# Mutations in a minibinder modelled against rubrerythrin

The binder covered a helical surface of rubrerythrin from Bacillaceae, where aromatic and aliphatic side chains lay among acidic and basic ones. A 73-residue minibinder, it met this surface mainly through its first and third helices. All structures and outcomes described here reflect computational predictions, and none was measured in a laboratory.

Target sequence: MYYVNPNSYNQLYRVYEGTYKQVSQAILEAIKGEAAAINFYSRLVKEAPNAKHKKDIAHALEDEKVHLQQFIQLFTTLTGKQPTYQVMQTQYSSYKEGLERAYEDELEAYEDYRNAYLLTQNLAVRDVFFRAMTDEIEHAIRFGFLRSSLS

Starting binder sequence: MTESEKALSIATEVLADMLRPLGVSPDEIERLAEEFAAEAKRRLDATDEDPDDEDVAVRIMKAVKIEILARVR

Folding the sequences together gives this model.
């Protein structure tokens, strides 16, 4: 038989509360990133030189719209609040630079979403981040192909 | 080099770019890249679908990457 120390419960509560704040913040950052990606890819797809480039960029764009919906729903469920954020406009000076930036953004998103997935044992949060991070794997492959096709 | 082989080479480089920021050592990246390339090629060779169809190739390579990345700590 073991005795549960009251201070152990307070420590566990503080760890849970810290994780909740970290998870809520990670979801908000994901919302910002997805909104920025939607803005970016909506512009980039209009500059695509052919149907193959348009198809690949549109595929990523449609996935990011789904991710944004899922992250907003997750945020409102967890916090009871609507997220507030500004949509950042990605700057690039050529279509080729845009593809390089999109490739790098997908790699960064994968890393960030994997870190968020590993942060928590909340299955609903994990499922949304897992779906998003595995889609980012695909997007990095597609942008890698497009980037290489211009050289 | 076939379109499938070129696509596989690019996707292998993408895997390395994903693993490096995770702190995976260069030796382990090389081993995982070899595993990816071998397994992805095996599935591309075995598929009834056209492996030069980009959507088919991306789907197969994504699936293999998911399996490999799940093993990374």
């Amino acid at each position: 038989m073991y005795y549960v120390n009251p201070n152990s419960y307070n420590q566990l509560y503080r760890v849970y509360e810290g994780t909740y704040k970290q998870v809520s913040q990670a979801i908000l950052e994901a919302i910002k990133g997805e909104a920025a990606a939607i803005n970016f890819y909506s512009r980039l797809v209009k500059e695509a030189p052919n149907a193959k480039h348009k198809k690949d960029i549109a595929h990523a764009l449609e996935d990011e719209k789904v991710h944004l919906q899922q992250f907003i729903q997750l945020f409102t469920t967890l916090t009871g609040k609507q997220p507030t954020y500004q949509v950042m406009q990605t700057q690039y000076s050529s279509y080729k630079e845009g593809l390089e930036r999109a490739y790098e953004d997908e790699l960064e998103a994968y890393e960030d979403y994997r870190n968020a997935y590993l942060l928590t044992q909340n299955l609903a949060v994990r499922d949304v981040f897992f779906r998003a991070m595995t889609d980012e794997i695909e997007h990095a492959i597609r942008f890698g192909f497009l980037r290489s096709s211009l050289s | 080099m076939t379109e499938s082989e070129k696509a596989l080479s690019i996707a292998t480089e993408v895997l390395a770019d994903m693993l490096r920021p995770l702190g995976v050592s260069p030796d382990e990246i090389e081993r995982l890249a070899e595993e990816f390339a071998a397994e992805a090629k095996r599935r591309l060779d075995a598929t009834d679908e056209d492996p030069d169809d980009e959507d088919v190739a991306v789907r197969i390579m994504k699936a293999v990457k998911i399996e490999i990345l799940a093993r990374v700590r």

Each candidate was made from, and compared with, the best design up to that point, called the parent.

## 1. Binder position 62

The first candidate had arginine in place of Lys62, which lay against the target's Thr134 and formed salt bridges with its Asp135 and Glu138. The mutation seemed to hurt predicted binding severely, and the starting design remained the parent. No reliable binding mode emerged. Arginine keeps the positive charge, so its broader tip may have fitted poorly, but the contacts did not establish a cause.

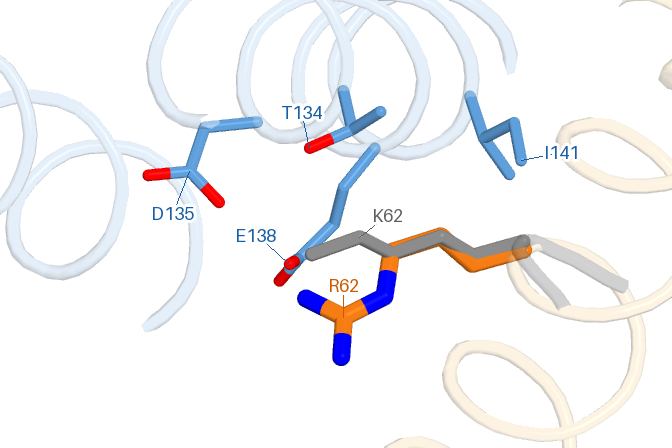
Arginine (orange) in place of Lys62 (gray), overlaid on the parent's pose near target Thr134, Asp135 and Glu138 (blue). Throughout, dashed lines are the polar contacts of just the one model drawn; the text follows the consensus of the predictions, so the two can differ.

## 2. Binder position 7

Tyrosine was placed in helix 1 instead of Ala7, which touched the target's Phe145. In the prediction, this candidate performed far better and became the parent. Tyr7 met the same ring, probably covering more of it than a methyl group could. The binder's Asp17, Met18 and Leu22 also gained contacts with target Tyr103, Tyr110 and Glu111, respectively, suggesting that the helix settled differently.

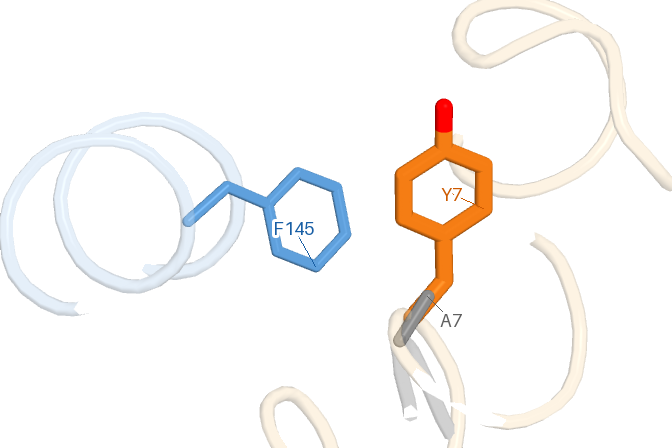
Tyrosine in place of Ala7, with target Phe145.

## 3. Binder positions 54 and 72

This candidate had phenylalanine in place of Glu54 and threonine in place of Val72. Glu54 paired with the target's Lys52 and touched Phe145, near the like-charged Asp56, while Val72 grazed target Arg114. Much weaker binding was expected, and the parent was kept. The complex could not be modelled with confidence. Losing the salt bridge was a plausible cause, although neither mutation was tested alone.

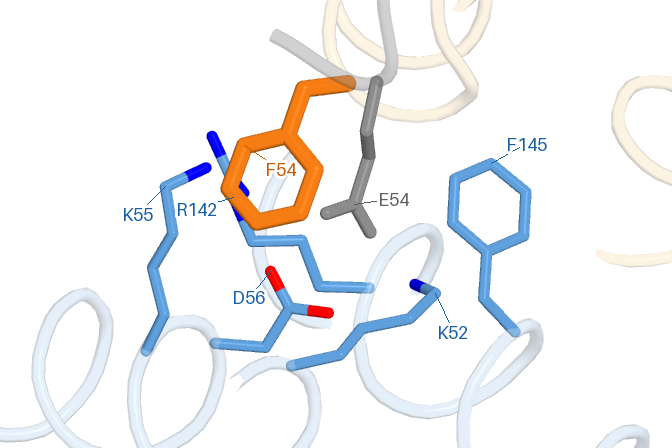
Phenylalanine in place of Glu54, overlaid on the parent's pose near target Lys52, Asp56 and Phe145.

## 4. Binder position 3

Leucine was introduced in place of Glu3, a helix 1 residue with no persistent target contact. The mutation was judged neutral for predicted binding and was not retained. Leu3 and the binder's Lys6 reached target Phe145, and Tyr7 hydrogen-bonded to target Lys52. However, the binder's Glu54 and Val58 left Phe145, so the new contacts may simply have replaced old ones.

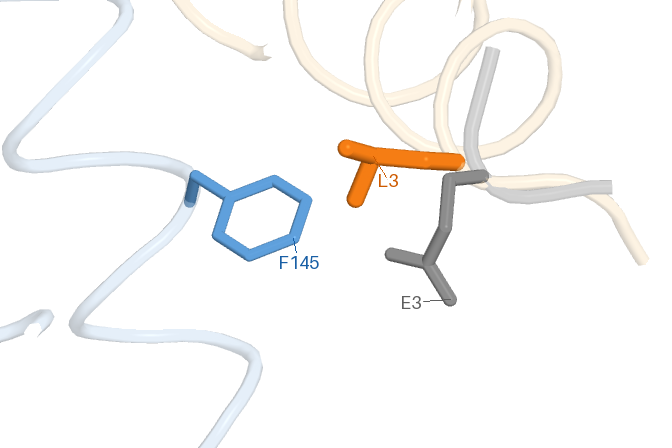
Leucine in place of Glu3, with target Phe145.

## 5. Binder positions 17 and 69

Asparagine in place of Asp17 was combined with alanine in place of Leu69. Asp17 hydrogen-bonded to the target's Tyr103, and Leu69 rested on its Tyr110 and Ile137. The pair appeared to harm modelled binding greatly and was discarded. Asn17 kept the hydrogen bond, whereas Ala69 hardly reached Tyr110, and the binder's Glu54 and Val58 lost target Phe145. Reduced hydrophobic packing was a likely cause, though the mutations were not separated.

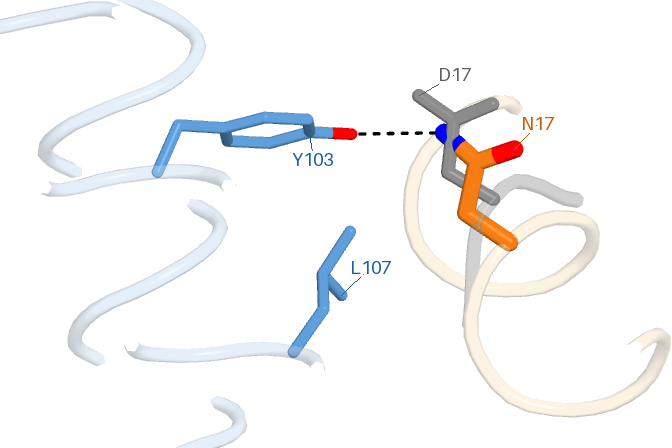
Asparagine in place of Asp17, with target Tyr103 and Leu107.

## 6. Binder position 7

This candidate carried glutamate in place of Tyr7, which lay against the target's Phe145. Its computed performance fell far below that of the parent, so tyrosine stayed. No dependable pose was found. A carboxylate is costly to remove from water and was probably a poor cover for a nonpolar ring.

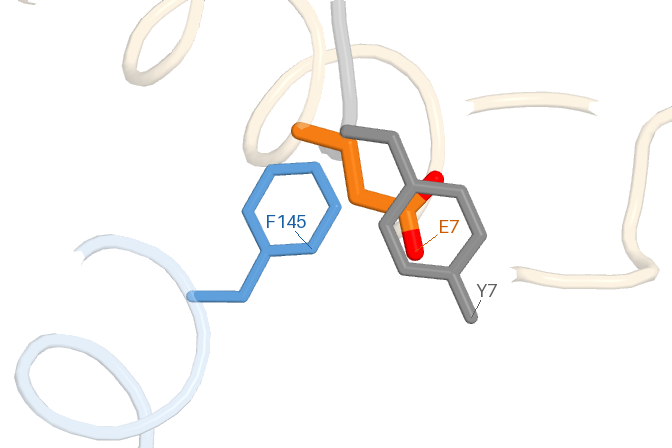
Glutamate in place of Tyr7, with target Phe145.

## 7. Binder positions 14 and 18

Arginine in place of Val14 was paired with leucine in place of Met18. Val14 sat against the target's Tyr103, Ala140 and Ile141, and Met18 against its Tyr110 and Ile137. The candidate was predicted to bind far more weakly and was set aside. Its placement on the target was uncertain. A long, charged arginine may have been hard to fit into valine's nonpolar site, but the branched leucine could also have contributed.

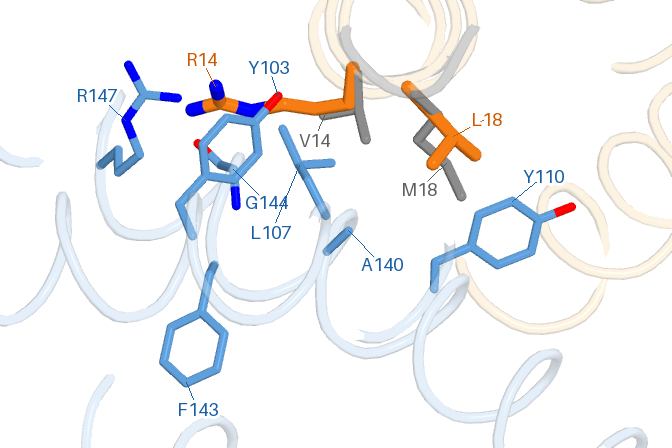
Arginine in place of Val14 and leucine in place of Met18, overlaid on the parent's pose near target Tyr103, Tyr110 and Ala140.

## 8. Binder position 14

Phenylalanine was tested alone in place of Val14, the residue facing target Tyr103, Ala140 and Ile141. It counted as a loss for predicted binding, and valine was kept. Phe14 touched target Tyr103 and Gly144 but no longer Ala140 or Ile141, and the binder's Ile10 lost its contact with Gly144. The ring was probably too large to sit where valine had.

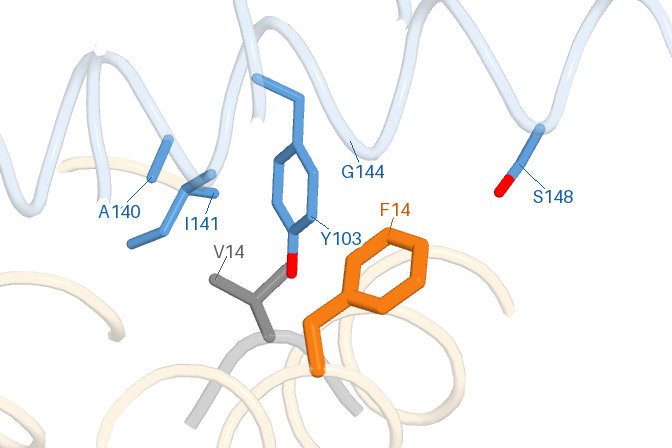
Phenylalanine in place of Val14, with target Tyr103, Ala140, Ile141 and Gly144.

## 9. Binder positions 11 and 55

This candidate had leucine in place of Ala11 and threonine in place of Asp55. Ala11 only brushed the target's Ile141 and Phe145, while Asp55 formed salt bridges with the target's Lys55 and Arg142. Together the mutations seemed very damaging to predicted binding, and neither was kept. No convincing complex was obtained. Removal of the acid, crowding by leucine, or both could have been responsible.

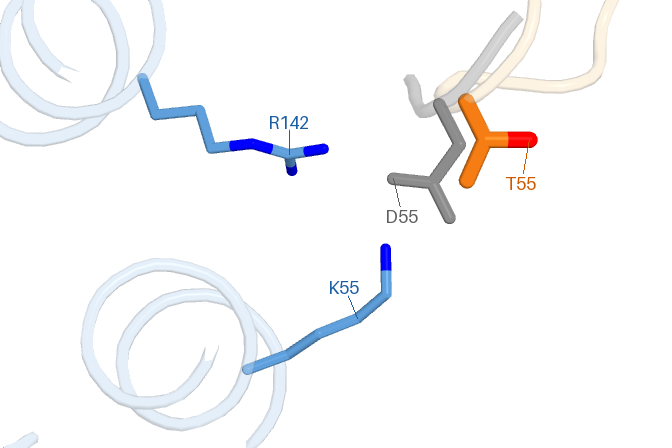
Threonine in place of Asp55, overlaid on the parent's pose near target Lys55 and Arg142.

## 10. Binder positions 21 and 58

Arginine in place of Pro21 was combined with isoleucine in place of Val58. Pro21 made marginal contact with the target's Glu111, and Val58 lay against its Glu138, Arg142 and Phe145. The candidate outperformed the parent in the prediction, and both mutations were carried forward. Arg21 formed salt bridges with target Glu104 and Glu111 and lay along Leu107 and Glu108. Ile58 kept valine's partners, and the binder's Leu22 gained target Tyr110. Placing a positive charge on this acidic patch was an attractive explanation, but the credit belonged to the pair.

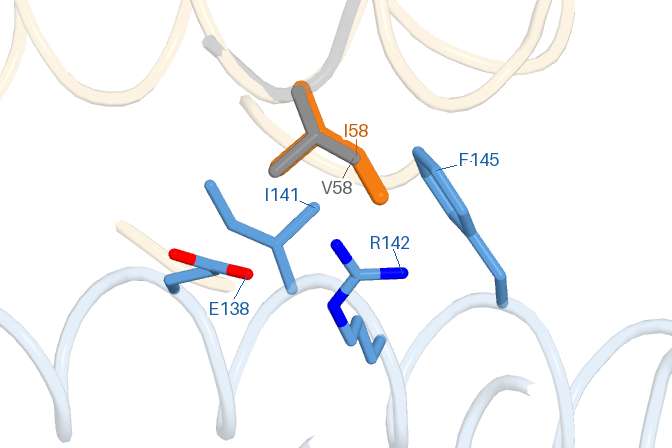
Isoleucine in place of Val58, with target Glu138, Arg142 and Phe145.

## 11. Binder position 22

Isoleucine was tried in place of Leu22, which contacted the target's Tyr110, Glu111 and Arg114. Binding was expected to match that of the parent, which was retained. Ile22 kept the same partners, and the binder's Arg21 added a salt bridge with target Glu108. The site apparently accepted either branching pattern in a nonpolar side chain of this size.

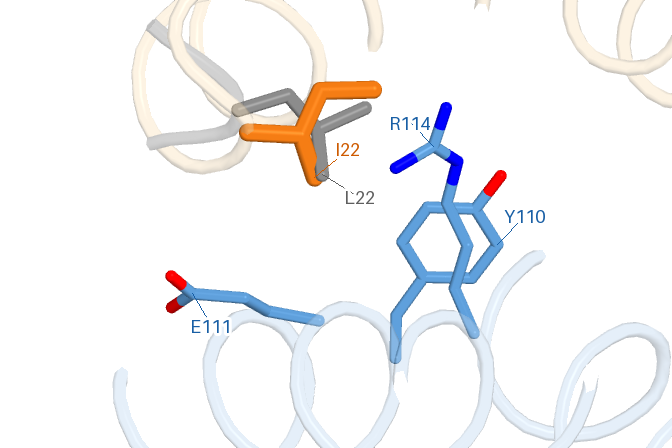
Isoleucine in place of Leu22, with target Tyr110, Glu111 and Arg114.

## 12. Binder position 73

This candidate had leucine in place of Arg73, the terminal residue, which lightly touched target Arg114 and Leu118. The mutation was rated neutral for modelled binding and was not adopted. Leu73 settled against target Arg114, Tyr117, Leu118 and Met133, while the binder's Asp17 lost its packing with target Tyr103. Contacts made by a potentially mobile chain end may have been worth little.

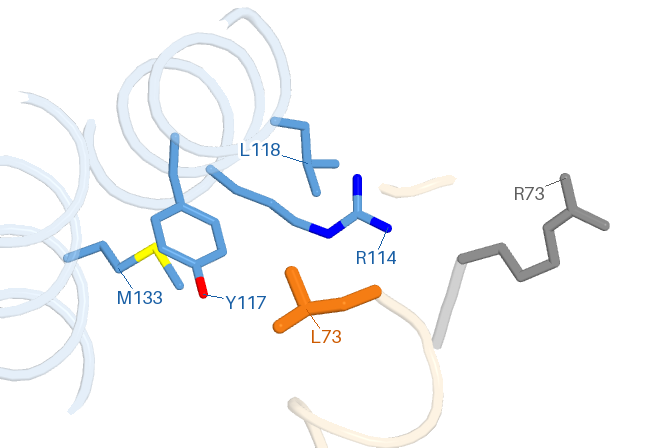
Leucine in place of Arg73, with target Arg114, Tyr117, Leu118 and Met133.

## 13. Binder positions 18 and 22

Alanine was introduced in place of both Met18 and Leu22. Together these had covered the target's Tyr110, Glu111, Arg114 and Ile137. The change appeared to weaken predicted binding sharply, and the parent stood. Ala18 touched only Tyr110, and Ala22 scarcely reached Arg114. Other helix 1 contacts were rearranged, with both gains and losses. The shortened side chains probably left the patch poorly filled, although their separate effects were unknown.

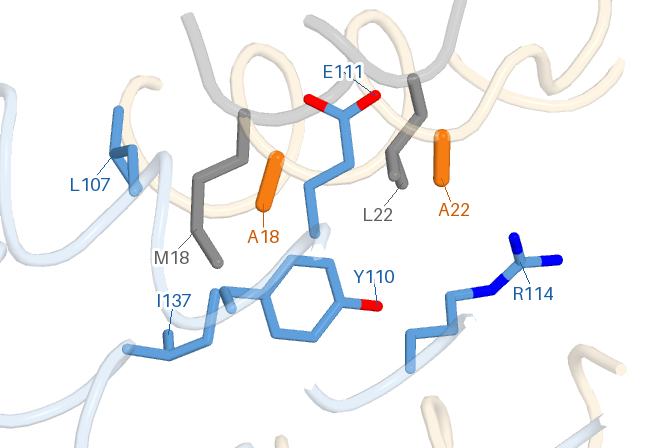
Alanine in place of Met18 and Leu22, with target Tyr110, Glu111, Arg114 and Ile137.

## 14. Binder position 73

Lysine was tested in place of Arg73, with its slight contacts to target Arg114 and Leu118. Computed performance was level with the parent's, so arginine remained. Lys73 made a backbone hydrogen bond with Arg114, and the binder's Asp17 again lost packing with target Tyr103. Similar results for arginine, leucine and lysine suggested that this side chain mattered little.

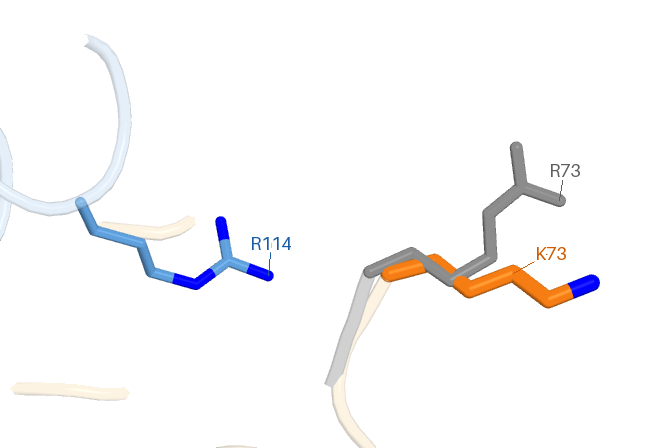
Lysine in place of Arg73, with target Arg114.

## 15. Binder positions 6 and 29

This candidate had arginine in place of Lys6 in helix 1 and valine in place of Ile29 in helix 2. Neither original residue contacted the target consistently. Predicted binding was comparable to that of the parent, which was kept. Arg6 just reached target Ser148, and Val29 stayed out of the interface. Both mutations were conservative and lay away from the main contacts, which probably explained the tolerance.

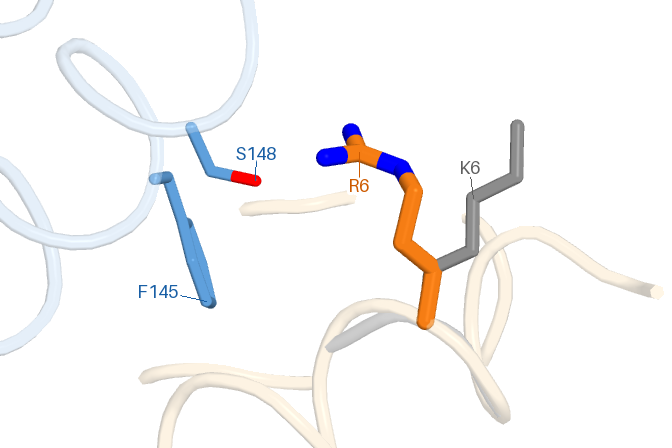
Arginine in place of Lys6, with target Phe145 and Ser148.

## 16. Binder positions 54 and 69

Methionine in place of Glu54 was paired with asparagine in place of Leu69. In this parent, Glu54 formed salt bridges with target Lys52 and Lys55, and Leu69 covered target Tyr110 and Ile137. The pair amounted to a heavy loss for predicted binding and was dropped. Met54 made only glancing contacts, and the binder's Asp55 lost its salt bridge with target Lys55. Asn69 hydrogen-bonded to target Tyr110 and Arg114 but left Ile137. Those bonds apparently could not offset the lost charge pairing and packing, though neither mutation could be blamed individually.

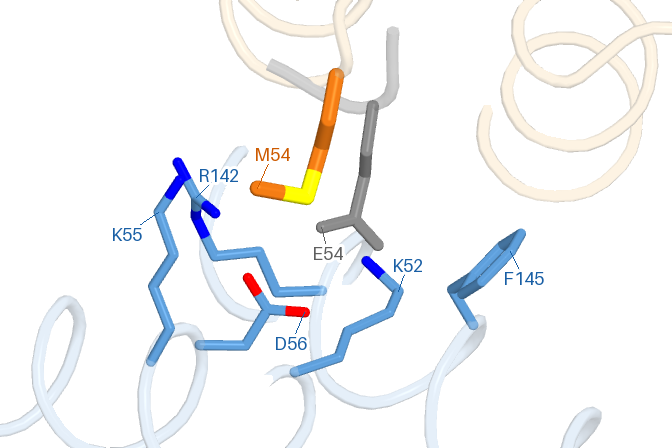
Methionine in place of Glu54, with target Lys52, Lys55, Asp56 and Arg142.

## 17. Binder position 18

Tryptophan was introduced in place of Met18, which lay on the target's Tyr110 and Ile137. It seemed to impair modelled binding severely, and methionine was retained. Trp18 kept both partners and added target Leu107, Glu136 and Ala140. However, the binder's Ile10, Asp17 and Leu22 lost packing with target Ser148, Tyr103 and Tyr110, respectively. The rigid indole may have wedged helix 1 out of position.

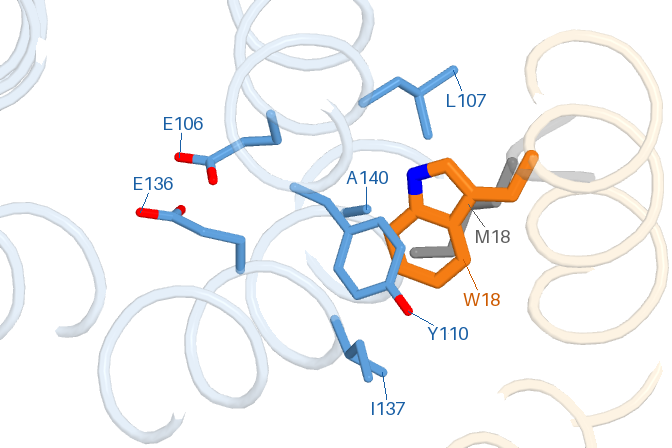
Tryptophan in place of Met18, with target Leu107, Tyr110, Glu136, Ile137 and Ala140.

## 18. Binder positions 7 and 72

This candidate had glutamine in place of Tyr7 and isoleucine in place of Val72. Tyr7 touched target Phe145, and Val72 made a backbone hydrogen bond with target Arg114. In the prediction, it performed about as well as the parent, which was kept. Both interactions persisted, while the binder's Met61 gained Phe145 and Leu22 lost target Tyr110. Given the earlier alanine and glutamate results, position 7 may have needed reach and a neutral side chain more than an aromatic ring, although Ile72 could have masked a cost.

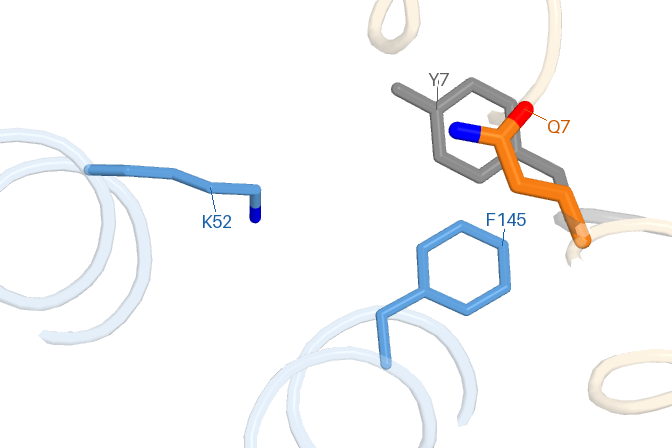
Glutamine in place of Tyr7, with target Lys52 and Phe145.

## The final design

Candidate 10 was the best design overall, with tyrosine in place of Ala7, arginine in place of Pro21 and isoleucine in place of Val58. Its interface was modelled with confidence, and its predicted binding far exceeded that of the starting design.

Final binder sequence: MTESEKYLSIATEVLADMLRRLGVSPDEIERLAEEFAAEAKRRLDATDEDPDDEDVAIRIMKAVKIEILARVR

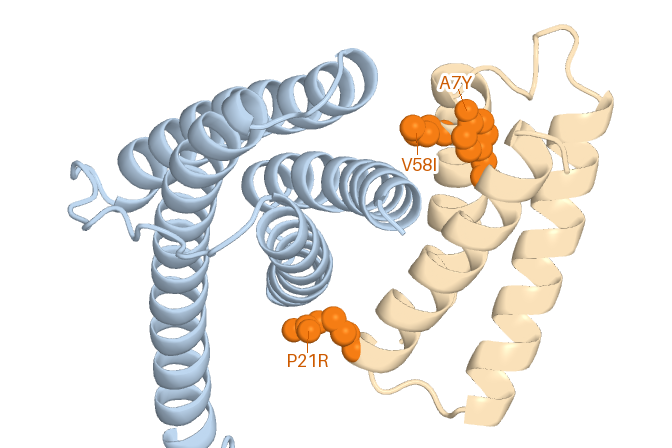
The final complex, with the target in pale blue, the binder in pale orange and side chains differing from the start as orange spheres.

## What the predictions favored

The predictions favored closely fitted packing along the target's nonpolar surface. Binder position 7 suited a sizeable, uncharged side chain against target Phe145, with Ile10 and Ile58 touching the same ring. Position 14 suited a compact valine beside target Tyr103 and Ala140. Around target Tyr110 and Ile137, the preferred arrangement was a flexible methionine at binder position 18, leucine or isoleucine at 22, and leucine at 69.

Complementary charges bordered this packing. The binder's Lys62 met target Asp135 and Glu138, its Arg21 met target Glu104 and Glu111, and its Glu54 and Asp55 faced target Lys52, Lys55 and Arg142. The evidence for positions 21, 54, 55, 58 and 69 came only from paired mutations. Binder positions 3, 6, 29 and 73 tolerated the changes tried, without predicted benefit.

The predictions argued against glutamate at binder position 7, bulky residues at 14 or 18, and arginine at 62. Less directly, they also disfavored shrinking the nonpolar side chains around target Tyr110 or removing the acids at binder positions 54 and 55.